Side-chain swaps in a minibinder against a putative plant kinase

The target is a putative non-specific serine/threonine protein kinase from the 50 kb inversion clade of legumes, and the sequence used here may be just one domain of it.

Target sequence: MLHILNRKMRIFMTLLLCFSSQMFMHYMPSATVTLALSSAIDEHALLALKEKLTNGVQDSLPSWNESLHFCEWQGVECGRRHMRVSVLHLENQNLGGTLGPSLGNLTFLRMLNLSNVNLHGEIPKQVGRLKRLQVLDLRFNHLLGEIPIELANCTNIKVICLAFNQLIGRIPACFG

The site combines a short strand, a helical patch and the loops around them. The design facing it is a 70-residue minibinder.

Starting binder sequence: MGKYEFFALFYDEKKKQLIIYAFESLKKLIKFLNKKKLNLMFLGILKGPPKIKGIPYKILDENGKILKEK

The two are predicted to dock like this:
């Protein structure tokens, strides 16, 4: 736990708890502390996702570090009101890793574009937690296995682009 | 066509034609994709009927019955 939380994040969380104990008892409810913890959930999910997407390569996604708020990280867009991740777009770069299960913790995500980033492995079943997801673009990767049935739980989905992967497993007739 | 909500799009390279399968639910569509081994290039999934211009296409039900053709 302490190893995955840097000094700046621990200081930030401590200050929020300290300020909430003095001021929030009279004027501000604990909603500000809840919002800060919700924002930390997205940051933690993005860092866990980075670890899988890049196979732990430190030079990949260099803006994804604690010197910036995660809404300012390259390829990350947040909703104006909730300040939660709403768009993640990292297309057309060589990440080389896998799509990790922490994707399912970005519950405000409306659009995911990871096309052409050299992804391997399977689409995680946790994608089904993304109830606000409207667009899923995973084209031009090396994804394998079945499309998870849990994707049907994305009740707001409108477009799924999965071309140029190994998901359905059928070799075109030009190979036979 | 009003009962169909989700459409799986494929491209037939030999005929230079889109092949589109229509489903009442995304769950049925995903089960179809995972069960069937079609010799076609899978493009993706759309909610609602696709609007197609400038390319030949067929829209089929899950049993292969032609629903629409241009």
């Amino acid at each position: 736990m302490l190893h995955i939380l840097n000094r700046k994040m621990r200081i930030f969380m401590t200050l929020l708890l300290c300020f909430s104990s003095q001021m929030f008892m009279h004027y501000m409810p604990s909603a500000t502390v809840t919002l800060a913890l919700s924002s930390a959930i997205d940051e933690h999910a993005l860092l866990a996702l980075k670890e899988k997407l890049t196979n732990g390569v430190q030079d990949s996604l260099p803006s994804w570090n604690e010197s910036l708020h995660f809404c300012e990280w390259q390829g990350v867009e947040c909703g104006r009101r909730h300040m939660r991740v709403s768009v993640l777009h990292l297309e057309n770069q060589n990440l080389g890793g896998t799509l990790g299960p922490s994707l399912g913790n970005l519950t405000f995500l409306r659009m995911l574009n990871l096309s052409n980033v050299n992804l391997h492995g399977e689409i995680p079943k946790q994608v089904g937690r993304l109830k606000r997801l409207q667009v899923l673009d995973l084209r031009f990767n090396h994804l394998l296995g079945e499309i998870p049935i849990e994707l049907a739980n994305c009740t707001n989905i409108k477009v799924i682009c999965l071309a140029f992967n190994q998901l359905i497993g059928r070799i075109p007739a030009c190979f036979g | 066509m009003g009962k169909y909500e989700f459409f799986a799009l494929f491209y037939d390279e030999k005929k230079k034609q889109l092949i589109i399968y229509a489903f009442e639910s995304l769950k049925k569509l995903i089960k179809f994709l995972n069960k069937k081994k079609l010799n076609l290039m899978f493009l993706g999934i759309l909610k609602g009927p696709p609007k197609i211009k400038g390319i030949p296409y067929k829209i089929l039900d899950e049993n292969g019955k032609i629903l629409k053709e241009k």

At the start, the binder's first helix lies against target Ile147, Ile149 and Ala152, while its third strand forms backbone hydrogen bonds with target Lys158, Ile160 and Ala163. None of these binders has been made or tested; structures and binding effects alike are predictions. Each step applies swaps to the template, meaning the best design so far. Residues belong to the binder unless marked as the target's.

What follows from p.Lys31Glu, p.Met41Phe and p.Pro49Glu? Helix residue Lys31 rests on target Ile149, strand residue Met41 meets target Phe164, and Pro49, in a loop, has no steady partner. The modelled interaction stays about the same, and the starting design remains the template. Glu31 and Phe41 keep the old partners, and Phe41 also reaches target Ile171, with no evident net benefit.

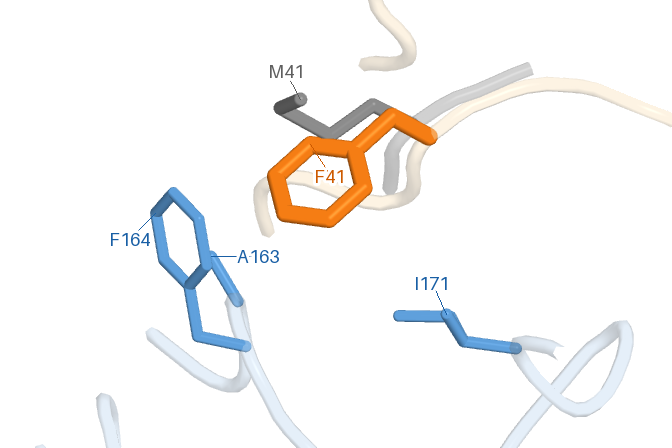
Binder swap p.Met41Phe beside target Ala163, Phe164 and Ile171, with the old side chain gray, the new one orange and target residues blue. Here and below, any dashes link polar atoms that lie close in one sampled model; the text counts only contacts that most of the models share.

What if p.Lys31Glu and p.Met41Phe come with p.Phe23Arg, at a second-strand position that has no steady target contact? The modelled interaction gets much stronger, and all three swaps enter the template. Glu31 stays on target Ile149, and Phe41 lies against target Phe164 and Pro172. Backbone hydrogen bonds appear from Leu40 to target Arg170 and from Leu43 to target Leu162, while Phe42 gains target Ile147 and the helix sheds some packing. This design differs from the previous attempt only in having Arg23 and keeping Pro49. Neither steadily touches the target, so their influence is presumably indirect.

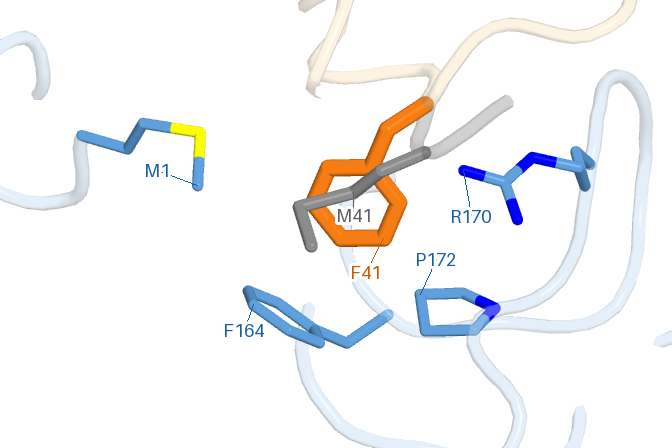
Binder swap p.Met41Phe with target Phe164, Arg170 and Pro172.

How do p.Leu38Pro, p.Leu43Phe and p.Lys51Glu fare? Loop residue Leu38 bonds through its backbone to target Arg170, Leu43 does likewise to target Leu162 and Ala163, and Lys51 makes no lasting contact. Together they make the modelled interaction stronger and are carried forward. Phe43 preserves the strand bonds, while Pro38 only grazes target Gly169. Lys37 gains a salt bridge to target Glu146, and Phe41 adds target Ala163. Proline may stiffen the loop in a useful shape, though no swap can be credited alone.

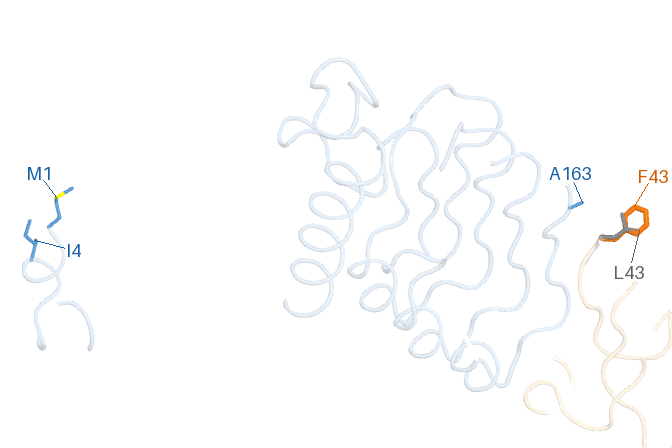
Binder swap p.Leu43Phe with target Met1, Ile4 and Ala163.

Pro38 skims target Gly169, Phe41 covers target Ala163, Phe164 and Pro172, and strand residue Gly44 brushes target Ile160 and Leu162. What do p.Pro38Phe, p.Phe41Asp and p.Gly44Leu do? The modelled interaction gets weaker, so the template stands. Phe38 gains a backbone bond to target Ile171 and Leu44 reaches target Cys161, but Asp41 holds no steady contact. Losing the aromatic packing, the Lys37 salt bridge and the Leu40 backbone bond probably outweighs the gains.

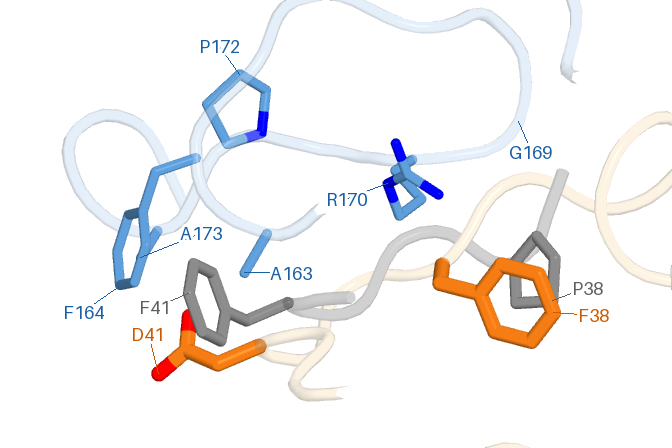
Binder swaps p.Phe41Asp and p.Pro38Phe with target Ala163, Phe164, Gly169 and Pro172.

What comes of p.Leu26Tyr, p.Asn39Trp and p.Leu46Tyr? In the helix, Leu26 nestles against target Ala152 and Ile160; loop residue Asn39 grazes target Arg170, and strand residue Leu46 leans on target Val159. The result is a far weaker modelled interaction. The binder cannot be placed reliably, so its new contacts are unknown. Bulky rings may fit poorly where the leucines sit.

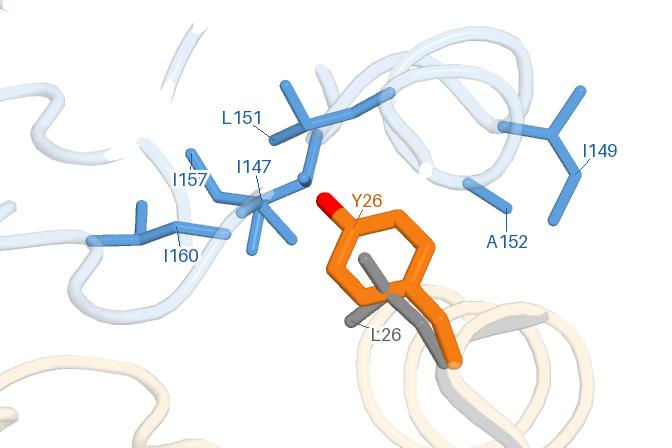
Binder swap p.Leu26Tyr laid onto the template's pose, with target Leu151, Ala152, Ile157 and Ile160.

Phe6, in the first strand, just reaches target Ile157, Ile30 presses from the helix on target Ile147 and Ile149, and Leu46 meets target Val159. Where do p.Phe6Leu, p.Ile30Phe and p.Leu46Glu lead? The modelled interaction weakens sharply, with no trustworthy arrangement of the complex. Crowding under the helix and a charge beside a nonpolar valine are both plausible causes.

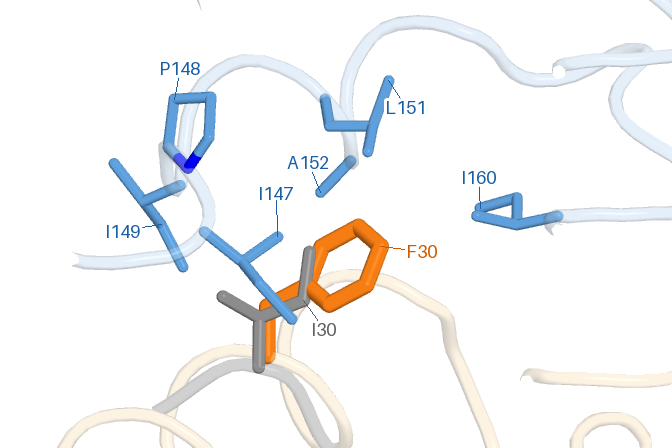
Binder swap p.Ile30Phe with target Ile147, Ile149, Leu151 and Ala152.

What about p.Leu26Phe, p.Ile30Leu and p.Phe43Ile, all hydrophobic exchanges? Leu26 touches target Ala152 and Ile160, Ile30 touches target Ile147 and Ile149, and Phe43 pairs with the backbone of target Leu162 and Ala163. The modelled interaction gets much weaker. Yet Phe26 adds target Leu151 and Ile157, Leu30 adds target Leu151 and Ala152, and Ile43 keeps the backbone bonds. Glu31 does leave target Ile149, perhaps reflecting a shifted helix, but the contacts do not explain so large a drop.

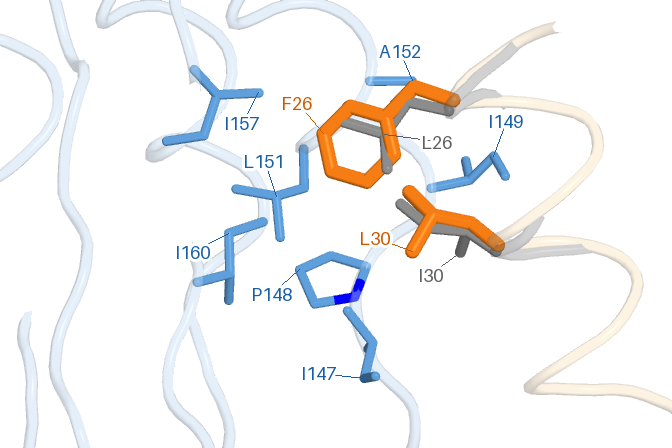
Binder swaps p.Ile30Leu and p.Leu26Phe with target Ile147, Ile149, Ala152 and Ile160.

How does the template respond to p.Lys27Val, p.Phe42Tyr and p.Gly44Met? Lys27 lies on target Ile149, Phe42 sits among target Ile147, Leu162 and Ile168, and Gly44 lightly meets target Ile160 and Leu162. Its modelled interaction becomes far weaker. Val27 adds target Ala152 and Met44 finds target Cys161. Tyr42 hydrogen-bonds to the backbone of target Ile160 but leaves target Ile147, and the Lys37 salt bridge disappears. Accommodating the hydroxyl may pull the ring from its hydrophobic seat.

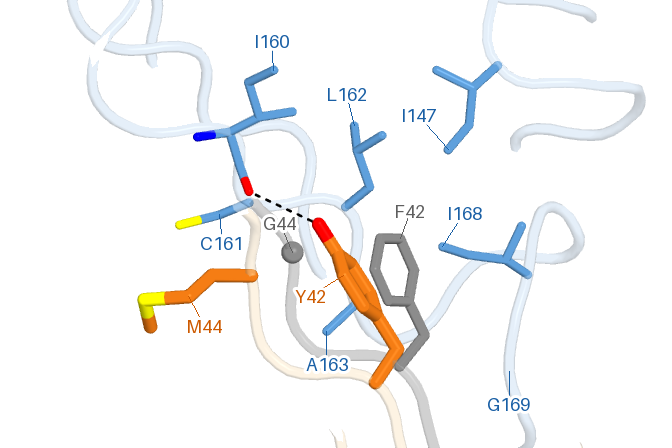
Binder swaps p.Phe42Tyr and p.Gly44Met with target Ile147, Ile160, Cys161 and Leu162.

Along the helix, Glu31 contacts target Ile149, Leu33 contacts target Ile168, and Asn34 lies against target Glu146 while hydrogen-bonding to the backbone of target Ile147. What happens with p.Glu31Pro, p.Leu33Tyr and p.Asn34Asp? A much weaker modelled interaction results, without a dependable binding geometry. Proline tends to break helices and aspartate could repel target Glu146, though the tyrosine may contribute too.

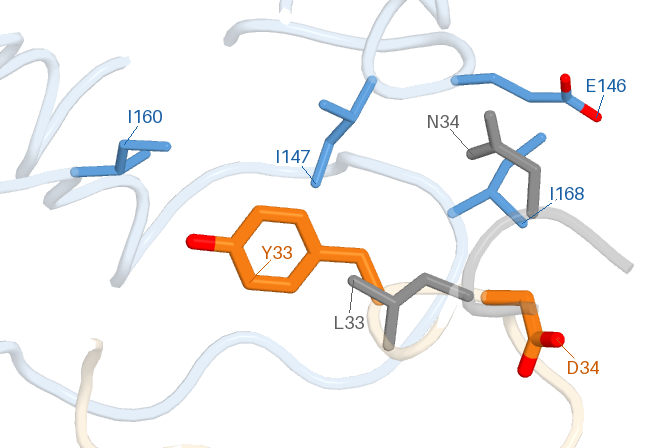
Binder swaps p.Leu33Tyr and p.Asn34Asp with target Glu146, Ile147 and Ile168.

What is the effect of p.Phe10Trp, p.Leu33Tyr and p.Leu40Trp? First-strand Phe10 skims target Ile168 and Gly169, Leu33 rests on target Ile168, and Leu40 bonds to the backbone of target Arg170. The modelled interaction is left far weaker, and the binder's position is uncertain. Each swap enlarges a side chain near the same target loop, so crowding is a reasonable guess.

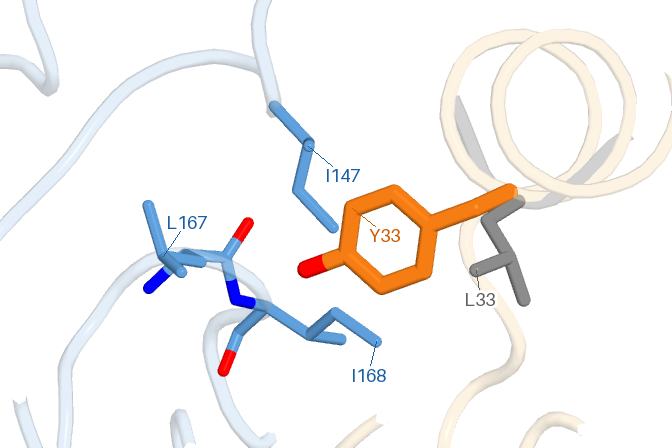
Binder swap p.Leu33Tyr with target Ile147, Leu167 and Ile168.

Leu40 and Lys47 make backbone bonds to target Arg170 and Lys158 respectively, and Leu46 covers target Val159. How do p.Leu40Asp, p.Leu46Phe and p.Lys47Ile turn out? They weaken the modelled interaction greatly. Asp40 keeps its bond and Glu13 gains a salt bridge to target Arg170, but Phe46 has no steady partner. Ile47 touches target Ile157 and Lys158 without the backbone bond, suggesting that this end of the strand loosens.

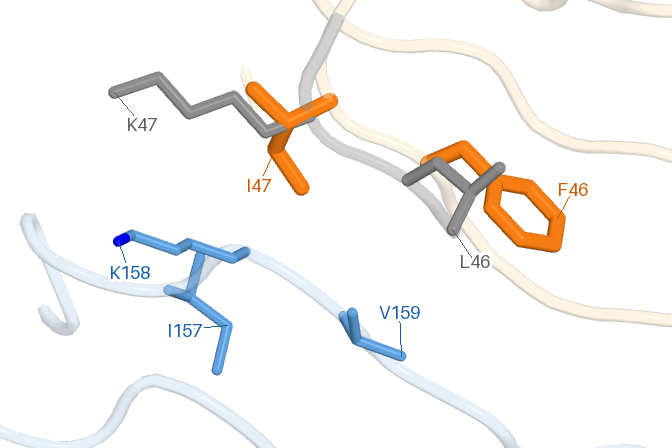
Binder swaps p.Lys47Ile and p.Leu46Phe with target Ile157, Lys158 and Val159.

What does a step with p.Glu13Asp, p.Asn34Glu and p.Leu40Phe bring? Loop residue Glu13 brushes target Arg170 and Pro172, Asn34 engages target Glu146 and Ile147, and Leu40 pairs with target Arg170. The modelled interaction gets weaker. Asp13 forms a salt bridge with target Arg170, and Glu34 and Phe40 retain the hydrogen bonds. However, Glu34 puts negative charge beside target Glu146, whose bridge to Lys37 is lost, making repulsion a likely cause.

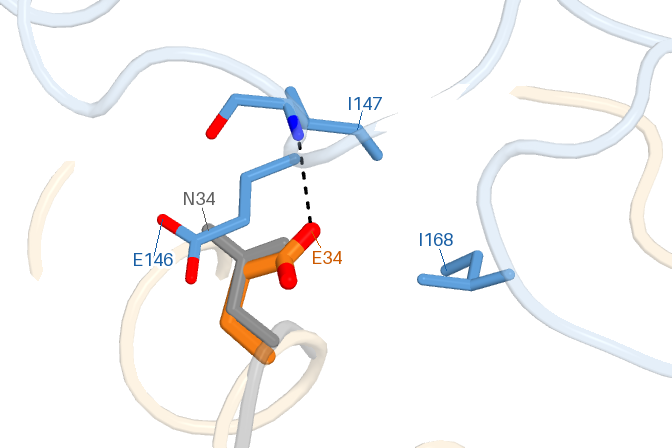
Binder swap p.Asn34Glu with target Glu146, Ile147 and Ile168.

Asn39 grazes target Arg170, Phe41 spans target Ala163, Phe164 and Pro172, and Phe43 bonds to target Leu162 and Ala163. What follows p.Asn39Lys, p.Phe41Lys and p.Phe43Leu? Here the modelled interaction comes out much weaker. Lys39 only skims target Gly169 and Leu43 keeps the strand pairing, but Lys41 retains just target Phe164, and the Leu40 backbone bond goes. A flexible, charged chain is probably a poor substitute for the broad ring at position 41.

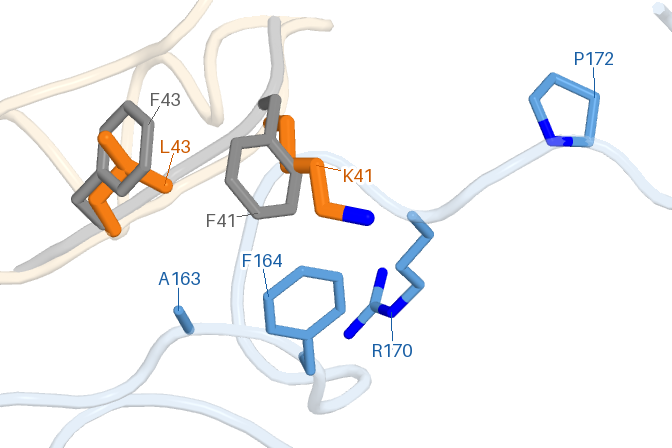
Binder swaps p.Phe43Leu and p.Phe41Lys with target Ala163, Phe164, Arg170 and Pro172.

How do p.Phe6Lys, p.Leu26Glu and p.Lys27Phe compare with the template? There, Phe6 brushes target Ile157, Leu26 fits against target Ala152 and Ile160, and Lys27 lies along target Ile149. The modelled interaction gets far weaker, and no reliable placement emerges. Burying glutamate on a nonpolar patch would be costly, although this step cannot separate that from the other swaps.

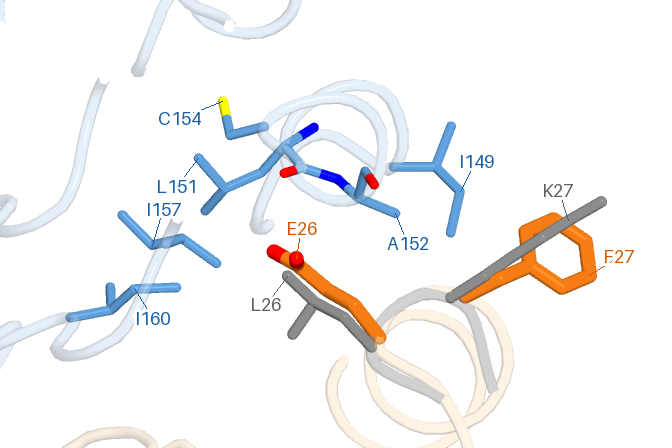
Binder swaps p.Leu26Glu and p.Lys27Phe laid onto the template's pose, with target Ile149, Ala152 and Ile160.

What if the swaps are p.Asn34Arg, p.Pro38Leu and p.Leu46Tyr? Asn34 meets target Glu146 and Ile147, Pro38 just reaches target Gly169, and Leu46 sits on target Val159. A large weakening of the modelled interaction follows. Arg34 keeps the hydrogen bond and adds a salt bridge to target Glu146, Leu38 makes only glancing contacts, and Tyr46 stays on target Val159. Arg34 also reaches target Ile149 as Lys27 and Glu31 leave it, so the helix may sit differently, but the contacts give no clear explanation.

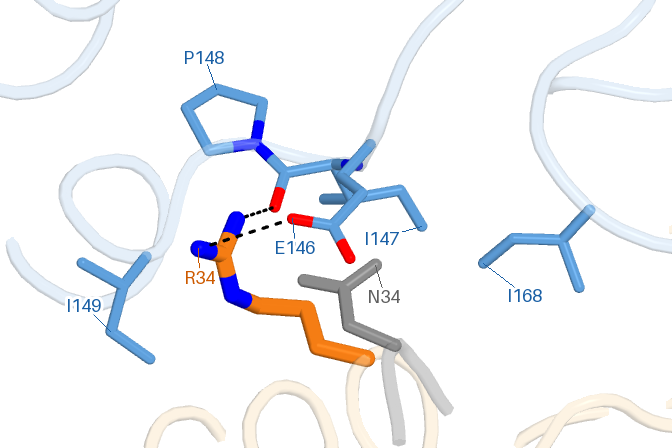
Binder swap p.Asn34Arg with target Glu146, Ile147 and Ile149.

Phe10 lightly touches target Ile168 and Gly169, while Leu46 and Lys47 lie against target Val159 and Lys158 respectively. What do p.Phe10Gly, p.Leu46Phe and p.Lys47Glu produce? The modelled interaction becomes much weaker. Glu47 keeps the backbone bond and adds a salt bridge to target Lys158, and Phe46 holds target Val159, but Gly10 has no steady contact and Phe41 loses target Ala163. Glycine may destabilize the binder's own sheet, a cost that interface contacts would hardly show.

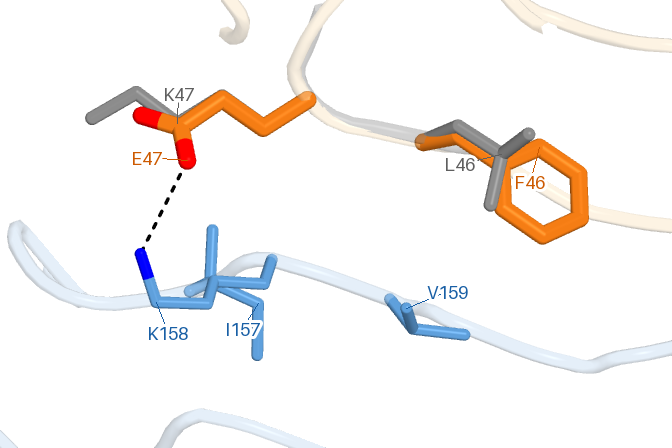
Binder swaps p.Lys47Glu and p.Leu46Phe with target Ile157, Lys158 and Val159.

Where do p.Glu31Arg, p.Leu33Tyr and p.Leu46Arg take the design? The old residues rest on target Ile149, Ile168 and Val159, in that order. This step makes the modelled interaction far weaker. Tyr33 adds target Ile147, but both arginines make only faint contact, Leu40 loses its backbone bond and Phe41 leaves target Pro172. The tyrosine may push the neighboring target loop away, while arginine seems to cover the valine less well than leucine.

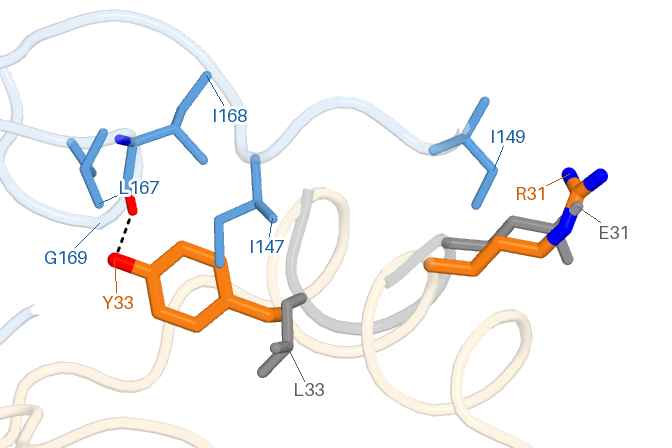
Binder swaps p.Leu33Tyr and p.Glu31Arg with target Ile147, Ile149 and Ile168.

What results from p.Gln17Lys, p.Phe41Asp and p.Phe43Leu? Second-strand Gln17 has no steady partner, Phe41 covers target Ala163, Phe164 and Pro172, and Phe43 pairs with target Leu162 and Ala163. The modelled interaction gets weaker. Lys17 finds no lasting contact and Leu43 keeps the pairing. Asp41 stays on target Pro172 and forms a salt bridge with target Arg170, but gives up target Ala163 and Phe164. The charge pair apparently fails to compensate for removing the rings.

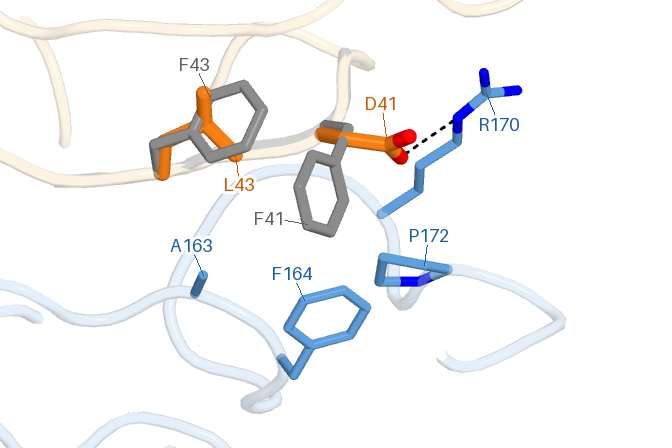
Binder swaps p.Phe41Asp and p.Phe43Leu with target Ala163, Phe164, Arg170 and Pro172.

The best design overall is the template from the third step, carrying p.Phe23Arg, p.Lys31Glu, p.Leu38Pro, p.Met41Phe, p.Leu43Phe and p.Lys51Glu. Its modelled interaction is much stronger than that of the starting design, and its interface is predicted with confidence.

Final binder sequence: MGKYEFFALFYDEKKKQLIIYARESLKKLIEFLNKKKPNLFFFGILKGPPEIKGIPYKILDENGKILKEK

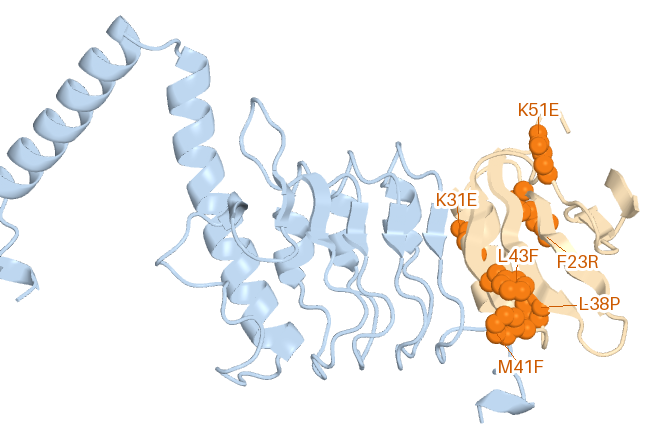
The final complex, with the target pale blue, the binder pale orange and side chains that differ from the start as orange spheres.

The predictions favor a binder whose residues 40 to 47 pair with the target's backbone and flank it with nonpolar side chains. That means Phe41 on target Phe164 and Pro172, Phe42 among target Ile147, Leu162 and Ile168, Ile45 on target Ile160 and Leu46 on target Val159. On the helix, they favor aliphatic Leu26, Ile30 and Leu33, with Lys27 and Glu31 along target Ile149. Neutral Asn34 bonds to the backbone of target Ile147, and nearby Lys37 supplies a positive partner for target Glu146. Arg23, Pro38 and Phe43 accompany the predicted gains, though their separate roles are unresolved.

Because the swaps come in groups, the warnings are inferences. The predictions disfavor aromatic rings at binder positions 26, 30 and 33, charge at 26 or 41, an acid at 34, proline within the helix, and aromatic or charged replacements for Leu46. They favor preserving snug hydrophobic packing and backbone pairing over trading either for an extra salt bridge.